# Tuning a minibinder against a putative colanic acid biosynthesis acetyltransferase

The target is a putative colanic acid biosynthesis acetyltransferase from an Opitutae bacterium.

Target sequence: MGAQIGDSCLIQQRVDILTPWNLIMEDCVVLAHDVRILNFTTVTIHSMTVISQYTNLCTGTHDYTHPHFPLIFKPIVIGAESWVASGAFIAPGVTLGRGCVIGANAVVTKDMPEWTVCAGNPCKVIKVRVIQS

Starting binder: NYHGVSPKLFRTLVRMAKEFINNGEYDFAYEFGLDFSDNIVEAIFDEVLKDNDSDAVKQLKEDVLERVRQ

All structures and effects below are computed, not measured experimentally.

## 1. Glu31 to Met

Binder Glu31, in helix 2, rests against target Trp83 and hydrogen-bonds to target Ser86. Methionine here is predicted to impair binding, so the starting sequence remains the working design. Met31 still touches the tryptophan but loses the hydrogen bond, suggesting that nonpolar contact with the ring is not enough.

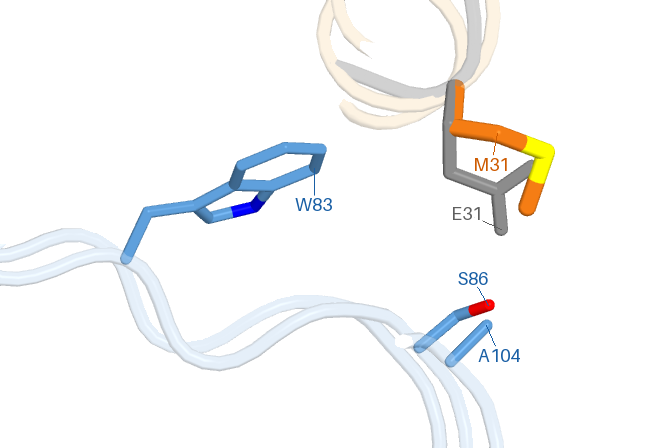
Glu31 to Met near target Trp83, Ser86 and Ala104, with the old side chain gray, the new one orange and target residues blue. Here and below, any dashes link polar atoms that lie close in one sampled model; the text follows the consensus of the predictions, so the two can differ.

## 2. Val5 to Trp, Met16 to Leu, Asp35 to Leu

Binder loop residue Val5 grazes target Leu10, Met16 in helix 1 touches target Glu81, and Asp35 in helix 2 meets target Gln12, Ala32 and Ser52. Together, the mutations are predicted to impair binding severely. The variant cannot be placed reliably on the target, so no single cause can be assigned.

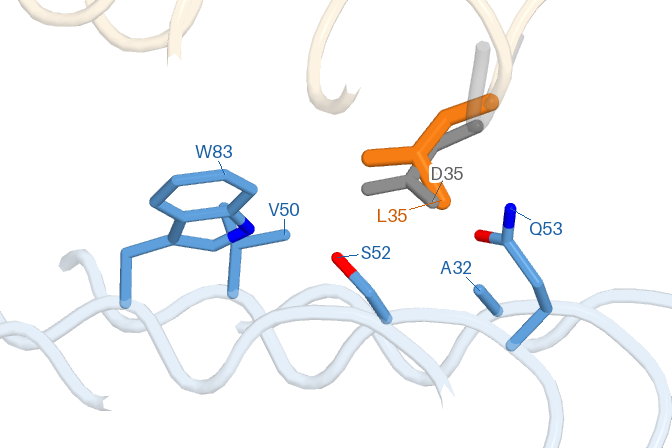
Asp35 to Leu near target Ala32, Ser52 and Gln53.

## 3. Leu9 to Ile

In helix 1, binder Leu9 lies against target Cys28 and Val30. Its isomer is predicted to impair binding greatly. Ile9 keeps both contacts and adds target Ser8, but binder Ser6 loses its hydrogen bond to that serine, and binder Arg15 its salt bridge to target Glu81. Branching nearer the backbone may shift the helix.

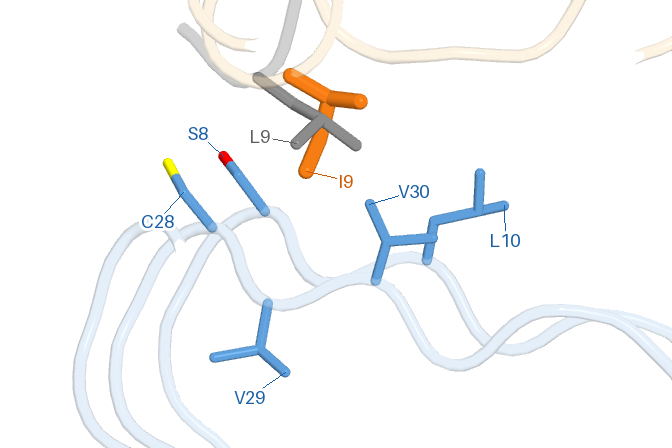
Leu9 to Ile beside target Ser8, Cys28 and Val30.

## 4. His3 to Tyr, Tyr26 to Phe, Glu31 to Met

Binder His3 (loop) and Tyr26 (helix 2) have no lasting target contacts, while Glu31 meets target Trp83 and Ser86. This combination is predicted to impair binding. Neither new aromatic engages the target, and Met31 again lacks the hydrogen bond. Judging by variant 1, the methionine could account for the result.

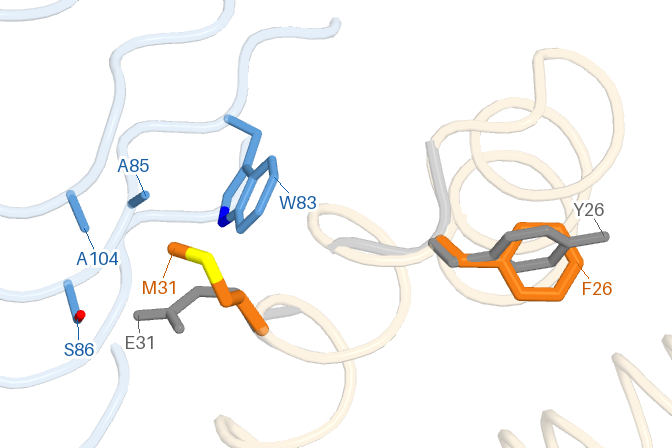
Glu31 to Met and Tyr26 to Phe, with target Trp83 and Ser86.

## 5. Glu31 to Pro

Proline replaces the binder glutamate facing target Trp83 and Ser86. The prediction is a large impairment of binding. Pro31 retains only the tryptophan contact, as methionine does. The extra penalty probably reflects strain in helix 2, since proline cannot donate a backbone hydrogen bond.

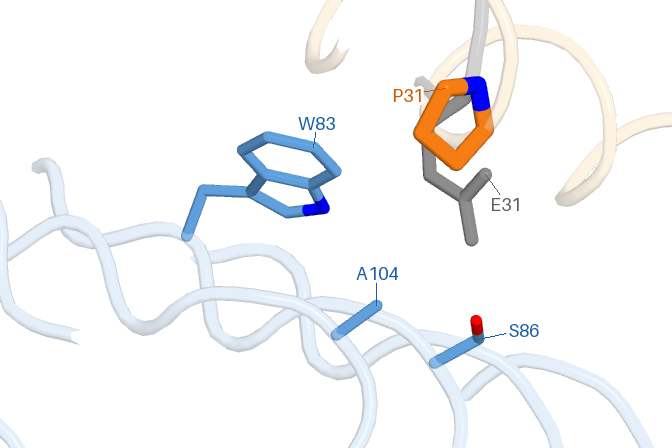
Glu31 to Pro near target Trp83 and Ser86.

## 6. Glu19 to Tyr

Binder Glu19, in helix 1, forms a salt bridge with target Arg129. Tyrosine is predicted to impair binding. It lies against target Arg129 and Val130 and hydrogen-bonds to the valine's backbone, while binder Asn23 loses its own bond there. Contacts with target Glu81 also disappear. The added packing apparently cannot repay the lost charge pairing.

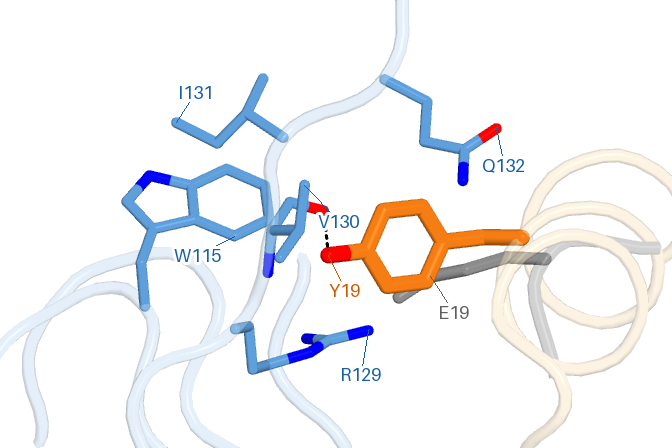
Glu19 to Tyr beside target Arg129 and Val130.

## 7. Leu13 to Met, Met16 to Tyr, Phe32 to Tyr

In binder helix 1, Leu13 brushes target Val30 and Val50, and Met16 touches target Glu81. Binder Phe32, in helix 2, sits against target Val50 and Trp83. The trio is predicted to impair binding sharply, and no dependable bound arrangement emerges. Two larger, hydroxyl-bearing side chains may crowd the interface, though no mutation is isolated.

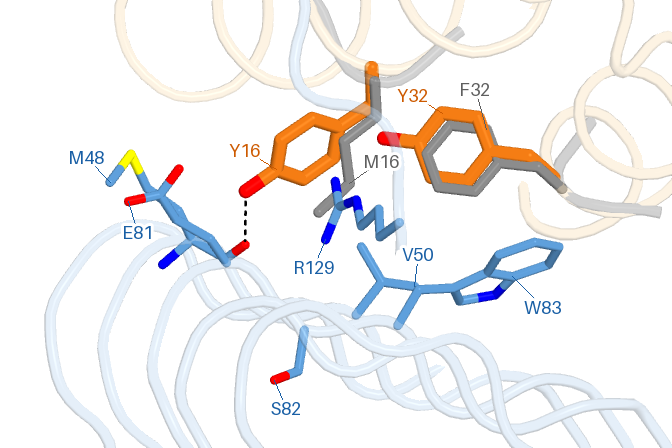
Met16 to Tyr and Phe32 to Tyr near target Val50, Glu81 and Trp83.

## 8. Glu25 to Met

From a binder loop, Glu25 makes a salt bridge to target Lys127. Binding is predicted to be strongly impaired by the mutation. Met25 touches target Val117 and Lys127, while binder Asn23 loses its packing with target Val130 and hydrogen bond to target Gln132. The negative charge likely helps anchor this loop.

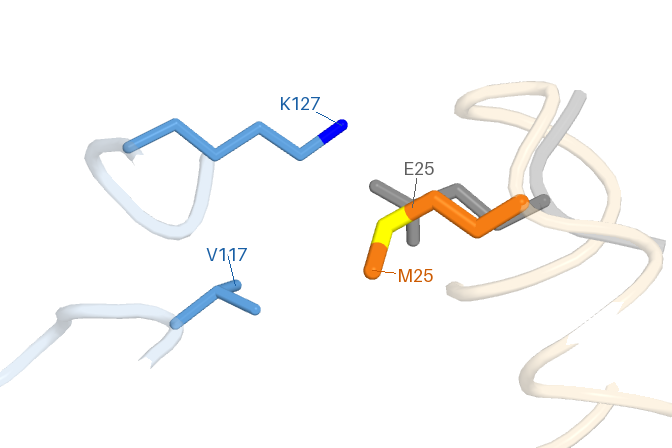
Glu25 to Met beside target Val117 and Lys127.

## 9. Phe28 to Leu

Binder Phe28, in helix 2, spans target Trp83 and Val117. Switching to leucine is predicted to impair binding. Leu28 reaches only the tryptophan, so it is probably too small to cover this hydrophobic patch.

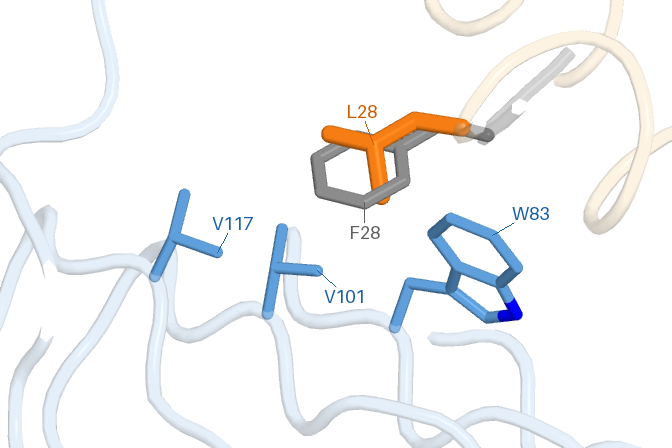
Phe28 to Leu near target Trp83, Val101 and Val117.

## 10. Glu31 to Arg

This mutation reverses the charge of binder Glu31, the partner of target Trp83 and Ser86. Predicted binding is essentially unchanged, and the working design keeps glutamate. Arg31 loses the hydrogen bond but touches target Trp83 and Ala104. That bond therefore seems dispensable when a long, polar side chain finds another contact.

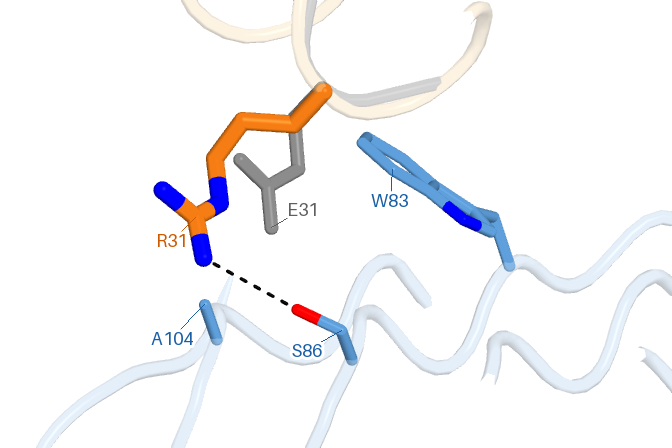
Glu31 to Arg near target Trp83, Ser86 and Ala104.

## 11. Phe20 to Leu

Binder Phe20, in helix 1, leans on target Trp83. The mutation is predicted to impair binding heavily. Leu20 still touches the tryptophan, and binder Met16 shifts from target Glu81 to Val50. These contacts hardly explain so large an effect, though a flat ring may fit the tryptophan better.

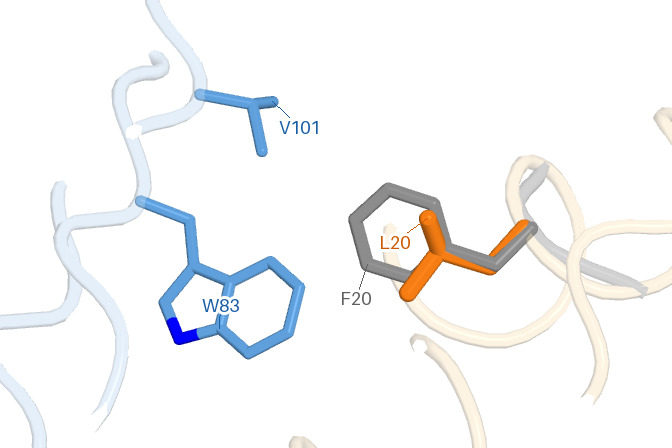
Phe20 to Leu beside target Trp83 and Val101.

## 12. Leu9 to Val, Glu19 to His, Phe20 to Met

Along binder helix 1, Leu9 touches target Cys28 and Val30, Glu19 pairs with target Arg129, and Phe20 meets target Trp83. Changing all three is predicted to impair binding severely. No trustworthy placement results, perhaps because several anchors of one helix weaken at once.

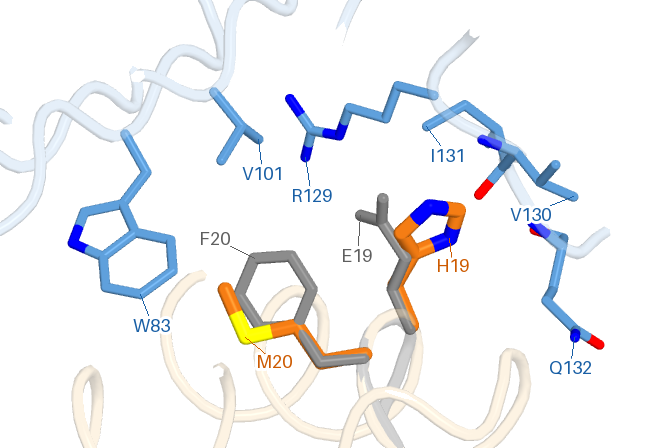
Glu19 to His and Phe20 to Met, overlaid on the working design's pose, near target Trp83 and Arg129.

## 13. Glu19 to His

Here only binder Glu19, the salt-bridge partner of target Arg129, changes. Histidine is predicted to impair binding. It hydrogen-bonds to the arginine, while binder Asn23 loses contacts with target Val130 and Gln132. A mostly neutral ring is likely a weak substitute for a carboxylate.

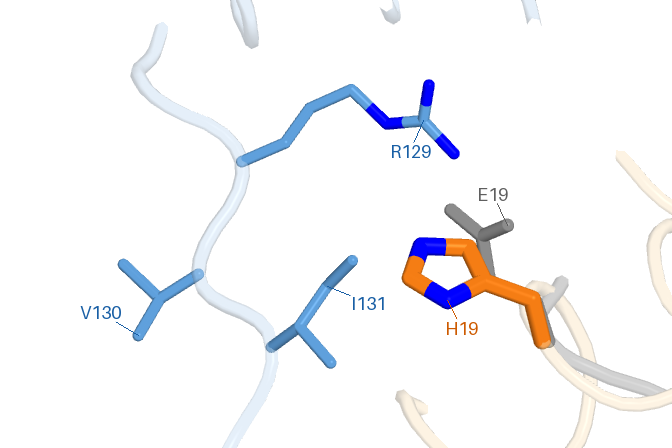
Glu19 to His beside target Arg129 and Val130.

## 14. Ser6 to Ala, Leu13 to Phe, Glu19 to Ala

Binder loop residue Ser6 hydrogen-bonds to target Ser8, Leu13 skims target Val30 and Val50, and Glu19 pairs with target Arg129. The set is predicted to impair binding. Phe13 settles against target Val30, and binder Glu25 picks up target Arg129, but both alanines give up polar interactions. Those losses may outweigh the gains.

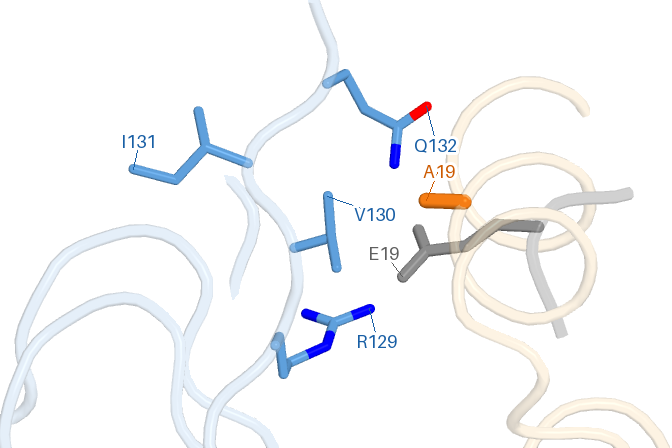
Glu19 to Ala near target Arg129 and Gln132.

## 15. Lys8 to Tyr

Binder Lys8, in helix 1, forms a salt bridge with target Asp27 and touches target Cys28. Tyrosine leaves predicted binding about level and is not kept. It retains only the cysteine contact, which suggests that this salt bridge is not essential.

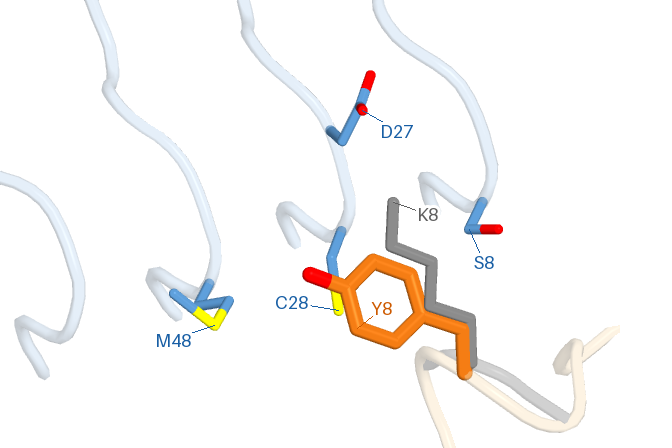
Lys8 to Tyr beside target Asp27 and Cys28.

## 16. Tyr2 to His, Lys8 to Arg, Val48 to Ile

Binder Tyr2 (loop) and Val48 (helix 3) make no persistent target contact, while Lys8 meets target Asp27 and Cys28. These mutations are predicted to improve binding, and all three enter the working design. Arg8 keeps both interactions and adds packing against the aspartate. As the only one of the three at the interface, it is the likeliest contributor, but it is not tested alone.

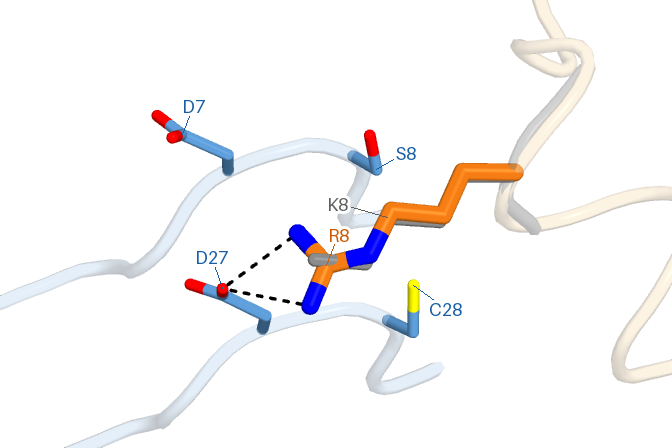
Lys8 to Arg beside target Asp27 and Cys28.

## 17. Asp35 to Thr

In the working design, Asp35 touches target Ala32 and hydrogen-bonds to target Gln12, Ser52 and the Gln53 backbone. Threonine is predicted to improve binding greatly and is carried forward. Thr35 keeps its backbone bond to target Gln12 and its bond and packing with target Ser52, while binder Phe28 gains target Lys127. Contacts alone do not explain the gain, but a neutral hydroxyl may be cheaper to bury than a carboxylate.

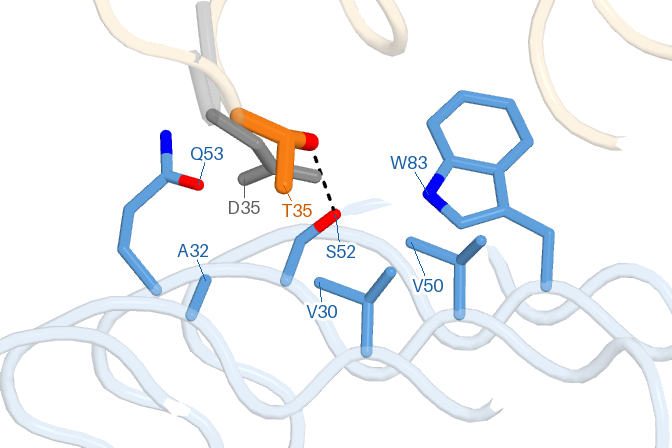
Asp35 to Thr near target Ala32, Ser52 and Gln53.

## 18. Asn22 to Asp

Binder Asn22, in helix 1, now only grazes target Gln132. The mutation makes no appreciable difference to predicted binding and is not adopted. Asp22 has no stable target contact, consistent with a peripheral position.

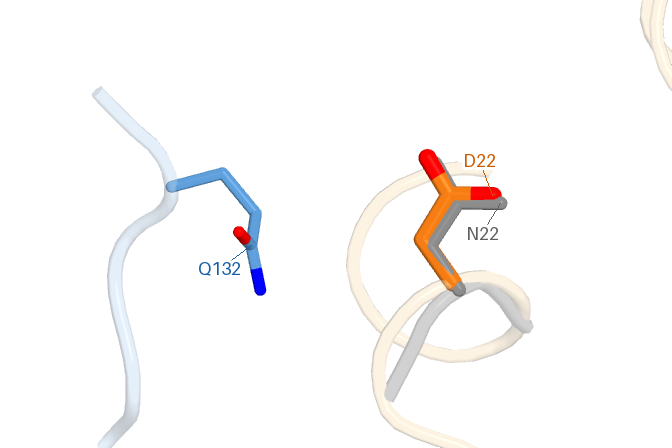
Asn22 to Asp near target Gln132.

## 19. Arg8 to Lys, Glu31 to Met, Thr35 to Asp

Binder Arg8 engages target Asp27 and Cys28, Glu31 meets target Trp83 and Ser86, and Thr35 bonds to target Gln12 and Ser52. The combination is predicted to impair binding strongly. Lys8 keeps the salt bridge with less packing, Met31 loses its hydrogen bond, and Asp35 regains target Ala32, while binder Phe28 leaves target Lys127. Undoing two adopted mutations probably compounds the methionine penalty.

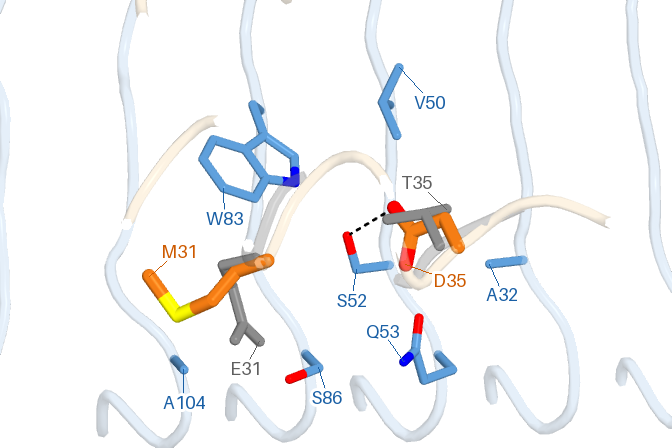
Thr35 to Asp and Glu31 to Met near target Ser52, Trp83 and Ser86.

## What this target wants from a binder

The best design is variant 17, carrying Tyr2 to His, Lys8 to Arg, Asp35 to Thr and Val48 to Ile. It has a confidently modelled interface and is predicted to bind far better than the start.

Final binder: NHHGVSPRLFRTLVRMAKEFINNGEYDFAYEFGLTFSDNIVEAIFDEILKDNDSDAVKQLKEDVLERVRQ

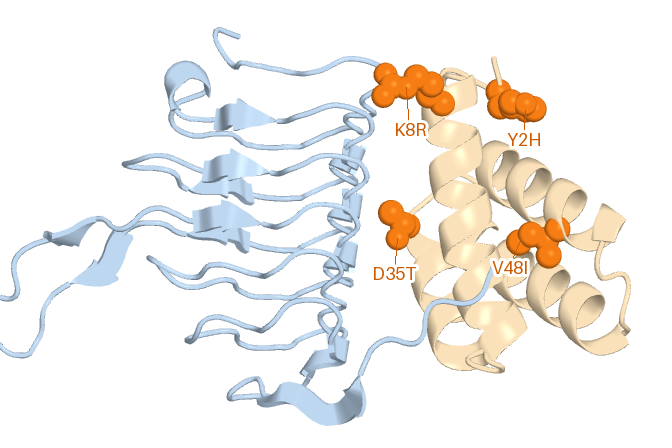
The final complex, with the target pale blue, the binder pale orange and side chains that differ from the start as orange spheres.

The predictions favor an aromatic cluster of binder Phe20, Phe28 and Phe32 around target Trp83, although Phe32 is never changed alone. They also favor acidic side chains at binder positions 19 and 25, facing target Arg129 and Lys127, and leucine at position 9 against target Cys28 and Val30.

The clearest gain comes from a small, neutral hydrogen-bonding residue, threonine, at binder position 35 beside target Ser52. Binder position 31 accepts glutamate or arginine. Position 8 is tolerant, with arginine in the best design.

The predictions argue against leucine at binder positions 20 or 28, beta-branching at 9, methionine or proline at 31, and trading the charges at 19 or 25 for extra packing.